Engineer: The target is a UPF0033 domain-containing protein from Euryarchaeota: MELKLKQIEDGVFELDVRGNACPFPQIYTELALKKIGDARLEIITDNPPSARDLPIVLKKRGYQVESEKEGDHWRIKIWK

The starting nanobody is: EVQLVESGGGLVQAGGSLRLSCVASGIDIIHHYMAWYRQPPGNERDWVATISEDSTYYADSVKGRFTVSRDNAKNTLYLQMNSLEPEDTATYYCWDADNEIWGQGTLVTVSS

Co-folded model of the target and the binder:
């Protein structure tokens, strides 16, 4: 249950949630956003429903979101 | 020191109800992601429910039967369990996801 945030650049964190089914990619993303404050977050998921739905949910909550497929997974970039 | 203490477990017949409590001390849980997990005998710990400031989430196996809630004035997390089945037999654990701290567990036994 440990949330493993990795700082990949100044003010940018990465969270790898591959291997997780709904609702955990969203729960872990929300926890990460709470911990990092105004920093940027990049989520790695291999779950197609999460790659489709996370951008929708986060945009409704006022985040800027870009999603890019990278081979067998998605990278979802989140900032304010 | 931060502690989570569960209570309210016991023996109940199938179809019955129980309400579990998790009292937090040393921290204020009002803004935390709090969760219930359960460990059936001889099995791994399974997720049951999560509550955040804004939302609740449930495992499919408990949807419609279990309700997670909290009382901010008492710094307490609850799990209302209705329509209990023998498969719900487990030790139930409280989890504070923000602090990554477990409670010690409370045993629920559902007899047929």
């Amino acid at each position: 249950m440990e949330l493993k945030l990795k700082q990949i650049e100044d003010g940018v964190f990465e969270l790898d949630v591959r291997g997780n089914a709904c609702p955990f990619p969203q729960i872990y993303t929300e926890l990460a956003l709470k911990k990092i404050g105004d920093a940027r977050l990049e989520i790695i998921t291999d779950n197609p429903p999460s790659a489709r739905d996370l951008p929708i949910v986060l945009k409704k909550r006022g985040y800027q979101v870009e999603s890019e497929k990278e081979g067998d997974h998605w990278r979802i970039k989140i900032w304010k | 020191e931060v502690q989570l203490v569960e209570s309210g477990g016991g023996l109940v017949q199938a179809g019955g109800s129980l309400r579990l409590s998790c009292v937090a001390s040393g921290i204020d849980i009002i803004h935390h992601y709090m969760a219930w997990y359960r460990q059936p005998p001889g099995n791994e710990r399974d997720w049951v429910a999560t509550i955040s400031e804004d939302s609740t989430y449930y495992a499919d196996s408990v949807k419609g039967r279990f309700t997670v809630s909290r009382d901010n004035a008492k710094n307490t997390l609850y799990l209302q369990m209705n329509s209990l089945e023998p498969e719900d037999t487990a030790t139930y654990y409280c989890w504070d996801a923000d602090n990554e701290i477990w409670g010690q567990g409370t045993l629920v036994t559902v007899s047929s």

Where do they meet?

Analyst: Mainly on a helical target surface, where hydrophobic Phe24, Ile27 and Leu31 lie alongside Gln26, Glu30, Lys34 and Arg61, with Met1 and Pro23 in loops. Numbering is sequential along each chain, not an antibody scheme. All structures and binding outcomes here are computed, not measured.

Engineer: The first candidate has Ser55→Asn and Tyr57→Asn in the binder's CDR2. Ser55 has no stable contact, while Tyr57 rests on target Pro23 and Ile27. What happens?

Analyst: Predicted binding is much weaker, with no reliable pose. Losing the aromatic ring is a plausible cause.

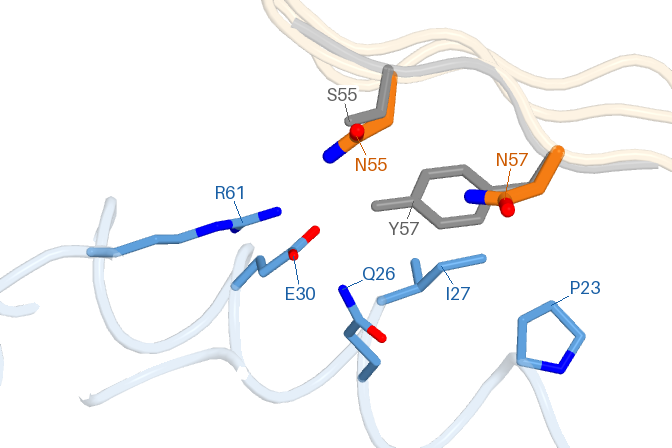
Tyr57→Asn and Ser55→Asn on the earlier pose, old side chains gray and new orange, with target Pro23, Gln26, Ile27, Glu30 and Arg61 blue. Dashes in these pictures mark polar contacts in a single prediction; some don't hold up in repeat predictions, and the text doesn't count them.

Engineer: What about Tyr33→Phe in CDR1 with Thr50→Phe in CDR2? Both old residues touch target Ile27; Tyr33 also contacts Leu31 and hydrogen-bonds to Glu30.

Analyst: Predicted binding is essentially unchanged, so the baseline stays. Phe33 meets target Glu30, Leu31 and Lys34, and Phe50 meets Met1 and Ile27. The tyrosine hydroxyl seems dispensable.

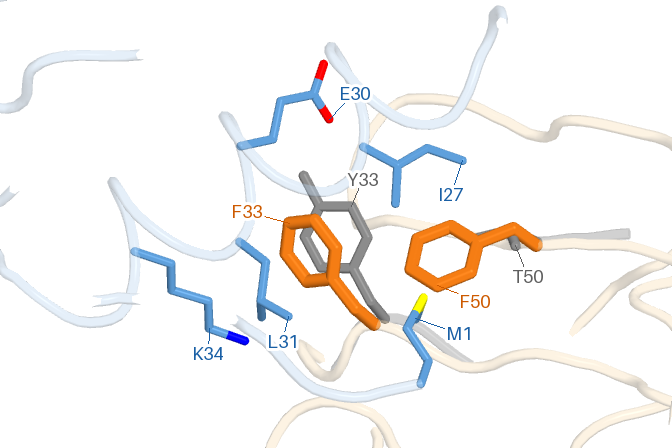
Tyr33→Phe and Thr50→Phe with target Met1, Ile27, Glu30, Leu31 and Lys34.

Engineer: And Tyr33→Val with Tyr57→Arg, replacing both rings that touch target Ile27?

Analyst: This candidate is predicted to bind far worse and cannot be placed confidently. Small valine and charged arginine probably cover that hydrophobic patch poorly.

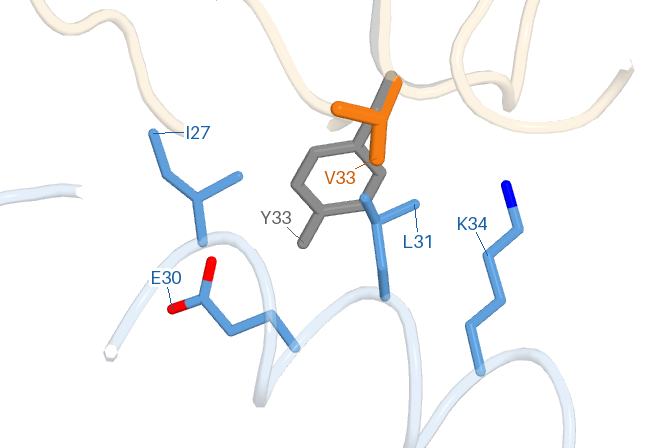
Tyr33→Val on the earlier pose, with target Ile27, Glu30, Leu31 and Lys34.

Engineer: Next come His31→Glu in CDR1 and Asp98→Gln in CDR3. Target Lys34 has a backbone hydrogen bond with His31 and a salt bridge with Asp98.

Analyst: Predicted binding is greatly reduced, and the pose is uncertain. Neutral glutamine cannot keep the salt bridge, which may contribute.

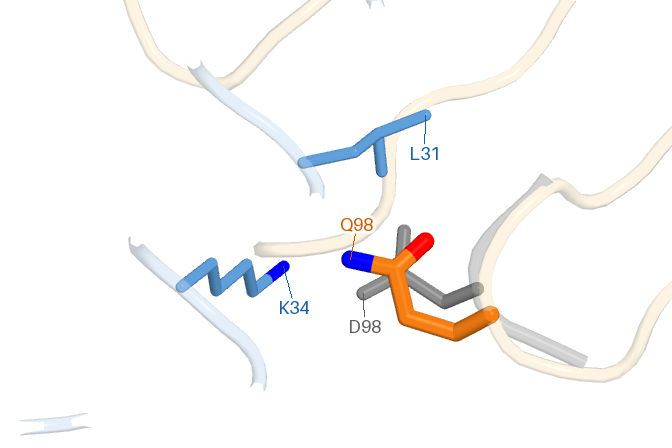
Asp98→Gln on the earlier pose, with target Leu31 and Lys34.

Engineer: How about His31→Asp with Tyr33→Phe? The histidine bonds to target Lys34, the tyrosine to Glu30.

Analyst: Predicted binding is stronger, and both edits enter the baseline. Asp31 keeps the backbone bond, Phe33 lies against target Glu30, Leu31 and Lys34, and binder Tyr57 gains a hydrogen bond to target Gln26. Negative charge near the lysine may help, though neither edit is tested alone.

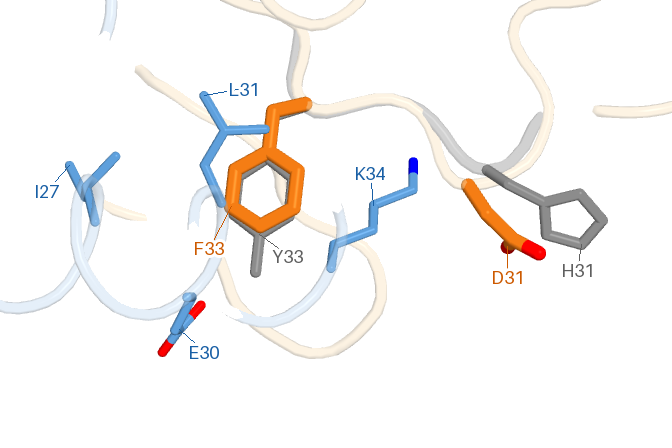
Tyr33→Phe and His31→Asp with target Ile27, Glu30, Leu31 and Lys34.

Engineer: Then Phe33→Leu, at those same contacts, with Trp95→Ala in CDR3, where tryptophan touches target Met1?

Analyst: That is a poorer predicted binder. Leu33 keeps target Leu31 and Lys34 but loses Glu30, and Ala95 has no lasting contact. The smaller side chains probably bury less surface.

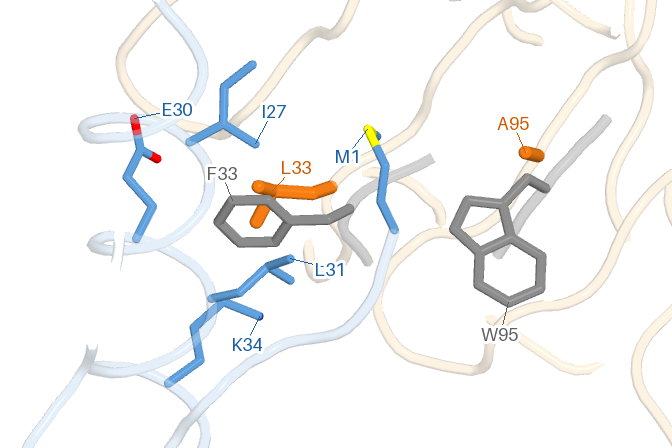
Phe33→Leu and Trp95→Ala with target Met1, Ile27, Glu30, Leu31 and Lys34.

Engineer: What of Asp54→Tyr in CDR2 and Ala97→Met in CDR3? Asp54 has no steady partner, and Ala97 only grazes target Leu31.

Analyst: Predicted binding is improved, making this the baseline. Tyr54 reaches target Glu30 and Arg61, while Met97 covers Ile27, Tyr28 and Leu31. Both larger side chains appear to fill unused space.

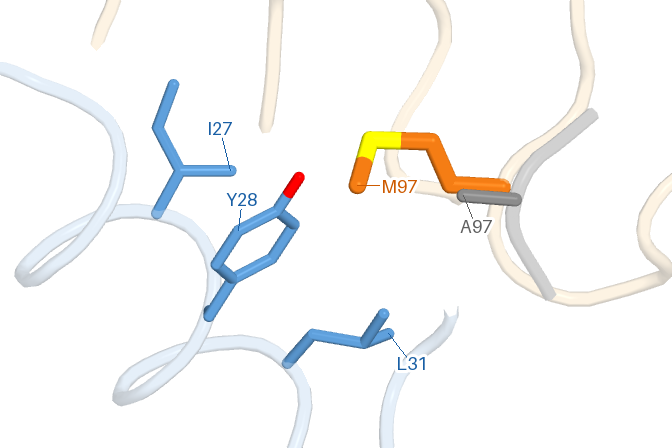
Ala97→Met with target Ile27, Tyr28 and Leu31.

Engineer: Now Phe33→Leu with Tyr57→His? Phe33 contacts target Glu30, Leu31 and Lys34; Tyr57 sits on Pro23 and Ile27, hydrogen-bonding to Gln26 and Glu30.

Analyst: It is expected to be a weaker binder. Both positions keep their packing partners, but His57 lacks the hydrogen bonds and binder Met97 leaves target Leu31. Either loss could matter.

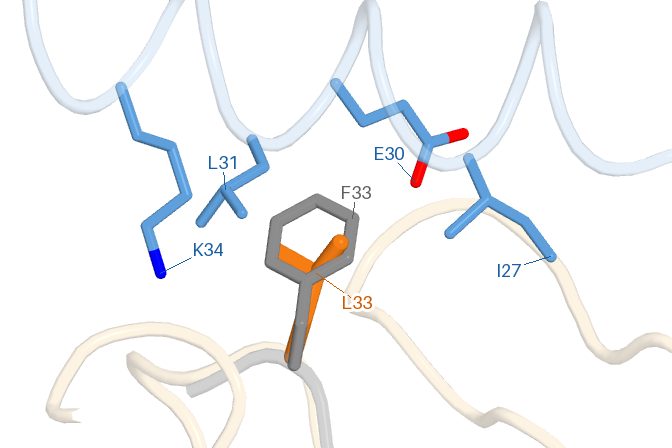
Phe33→Leu with target Ile27, Glu30, Leu31 and Lys34.

Engineer: And Thr50→Tyr with Tyr54→Asp? Thr50 touches target Ile27, and Tyr54 touches Glu30 and Arg61.

Analyst: Predicted binding is far weaker. Tyr50 still meets Ile27, but Asp54 hardly reaches Arg61. Lost packing and repulsion from target Glu30 are possible reasons.

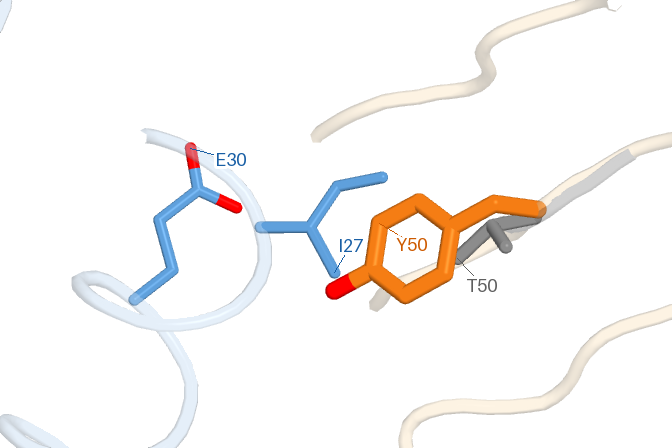
Thr50→Tyr with target Ile27 and Glu30.

Engineer: Consider Tyr54→Ser with Tyr57→Phe. These alter the ring against target Glu30 and Arg61, and the hydroxyl bonded to Gln26 and Glu30.

Analyst: Predicted binding is about the same, and neither edit is kept. Ser54 makes only glancing contact, but Phe57 covers target Pro23, Gln26 and Ile27. New hydrogen bonds from binder Ser55 to target Glu30 and Arg61 may compensate.

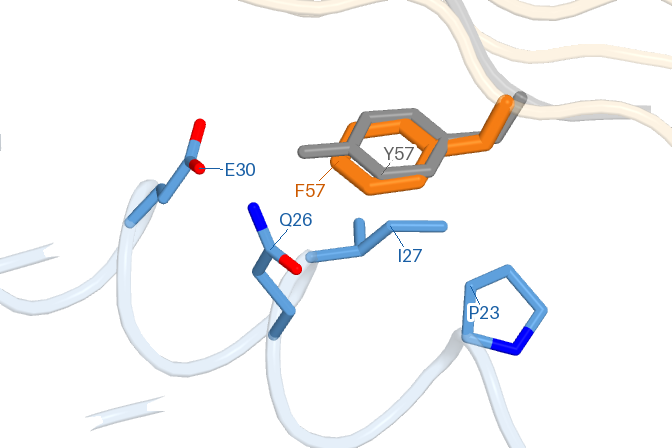
Tyr57→Phe with target Pro23, Gln26, Ile27 and Glu30.

Engineer: What about Phe33→Met with Asp98→Lys? Both old residues meet target Lys34, Asp98 through its salt bridge, alongside a backbone hydrogen bond to Lys35.

Analyst: This is a much poorer predicted binder. Met33 contacts target Ile27, Glu30 and Leu31, while Lys98 has no stable partner. The target's lysines probably repel it.

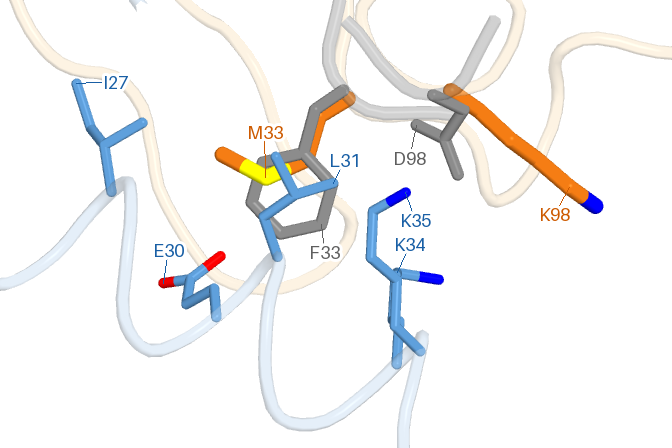
Phe33→Met and Asp98→Lys with target Ile27, Glu30, Leu31, Lys34 and Lys35.

Engineer: And His32→Tyr in CDR1 with Tyr57→Gln? His32 just brushes target Lys34, whereas Tyr57 covers Pro23 and Ile27.

Analyst: Predicted binding is sharply reduced, and the pose moves. Tyr32 makes no steady contact, Gln57 meets target Pro23 and Gln26 but not Ile27, and framework Trp47 loses target Phe24. The ring at 57 may hold the binder's orientation.

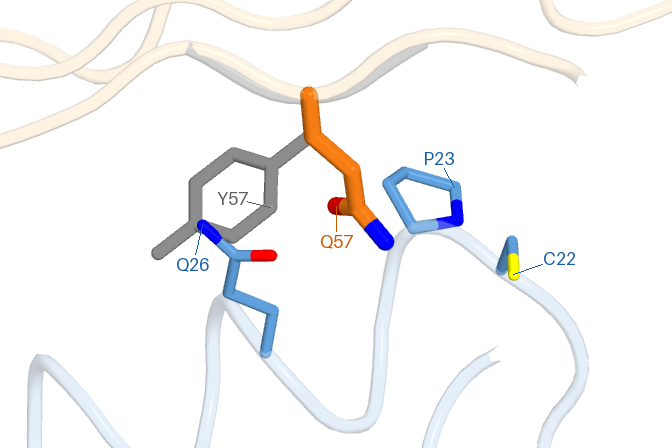
Tyr57→Gln with target Cys22, Pro23 and Gln26, the old binder overlaid on the new pose.

Engineer: Next are Asp31→Gly and Thr50→Ser. In this baseline Asp31 has both a backbone bond and a salt bridge to target Lys34, and Thr50 touches Ile27.

Analyst: The candidate is predicted to bind much worse. Gly31 retains only the backbone bond, and Ser50 loses Ile27. The missing charge and methyl group could both count.

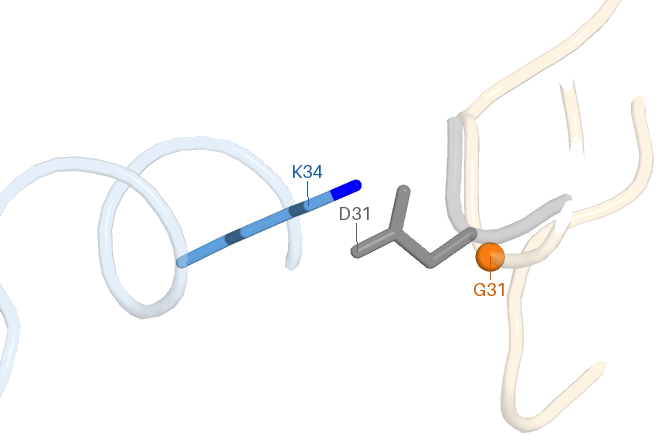
Asp31→Gly with target Lys34.

Engineer: How do Tyr54→Arg and Tyr57→Arg fare? Those tyrosines span target Pro23, Gln26, Ile27, Glu30 and Arg61.

Analyst: Predicted binding is much weaker, and no dependable pose emerges. Aromatic packing is presumably lost, and target Arg61 may repel Arg54.

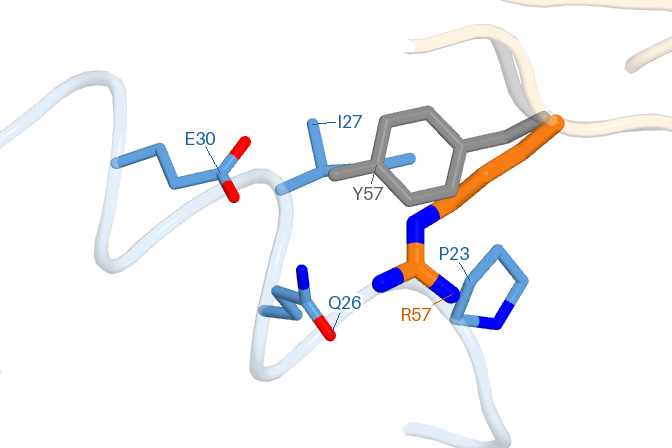
Tyr57→Arg on the earlier pose, with target Pro23, Gln26, Ile27 and Glu30.

Engineer: What about Asp98→Glu and Glu100→Asp in CDR3? Asp98 pairs with target Lys34, and Glu100 sits near the like-charged target Glu2.

Analyst: This is a better predicted binder and becomes the baseline. Glu98 keeps the salt bridge and adds packing against target Leu31 and Lys34. Binder Asp100, Trp95 and the Met97 backbone engage target Met1, although Met97 loses Ile27 and Tyr28, and Tyr54 loses Glu30. Longer reach at 98 and less repulsion at 100 may explain the gain.

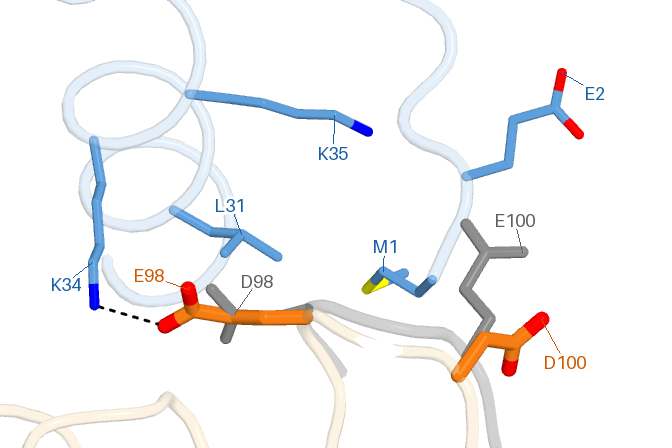
Asp98→Glu and Glu100→Asp with target Met1, Glu2, Leu31, Lys34 and Lys35.

Engineer: And Phe33→Ile with Trp95→Asn? Phe33 lies on target Glu30, Leu31 and Lys34, and Trp95 on Met1.

Analyst: Predicted binding holds roughly level, so the baseline stands. Ile33 keeps those partners, while Asn95 loses Met1. New contacts from binder Trp47 and Met97 to target Ile27 may offset that.

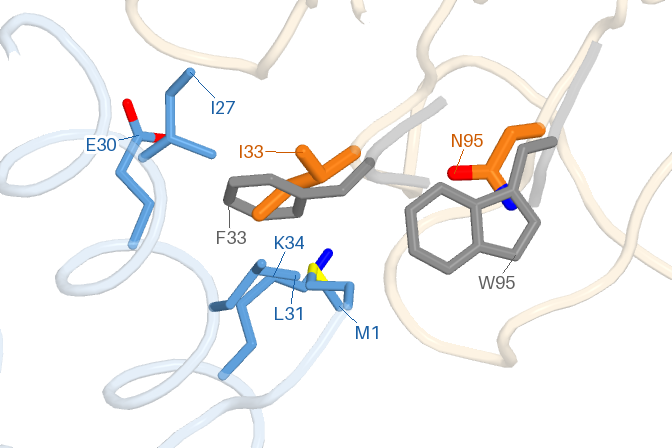
Phe33→Ile and Trp95→Asn with target Met1, Ile27, Glu30, Leu31 and Lys34.

Engineer: Then Tyr54→Asp with Glu98→Asp? Tyr54 rests against target Arg61, and Glu98 against Leu31 and Lys34.

Analyst: Predicted binding is reduced. Asp54 scarcely contacts Arg61, and Asp98 keeps the salt bridge without the packing. The shorter side chains probably give up useful contact.

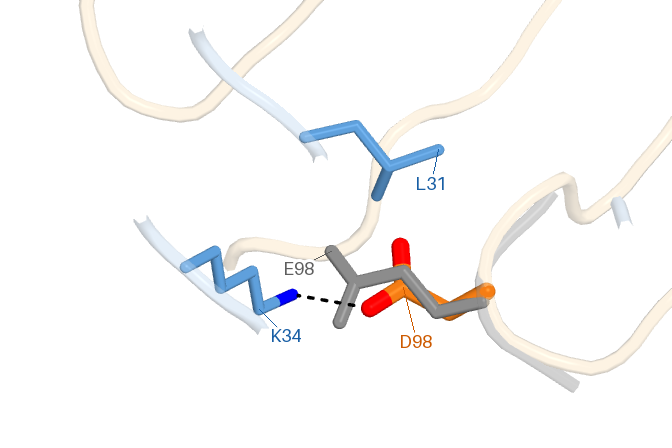
Glu98→Asp with target Leu31 and Lys34.

Engineer: Which design is best overall?

Analyst: The one carrying His31→Asp, Tyr33→Phe, Asp54→Tyr, Ala97→Met, Asp98→Glu and Glu100→Asp. It has a confidently modelled interface and is predicted to bind far better than the start: EVQLVESGGGLVQAGGSLRLSCVASGIDIIDHFMAWYRQPPGNERDWVATISEYSTYYADSVKGRFTVSRDNAKNTLYLQMNSLEPEDTATYYCWDMENDIWGQGTLVTVSS

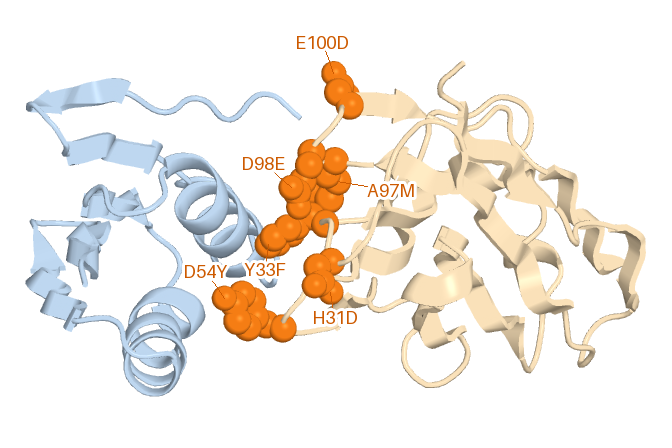
The final complex, target pale blue and binder pale orange, with changed side chains as orange spheres.

Engineer: So what does this target want from a binder?

Analyst: The predictions favor hydrophobic cover over target Pro23, Phe24, Ile27 and Leu31. On the binder, that means tyrosine or phenylalanine at 57 and phenylalanine or perhaps isoleucine at 33, supported by Trp47 and Thr50. They also favor acidic Asp31 and Glu98 around target Lys34, Met97 and Asp100 by target Met1, and tyrosine at 54 by target Arg61, though serine appears tolerated there.

They disfavor replacing the ring at 57 with asparagine, glutamine, histidine or arginine, putting a charge at 54, or removing the acid at 98. Because the edits come in pairs, each single-position preference remains an inference.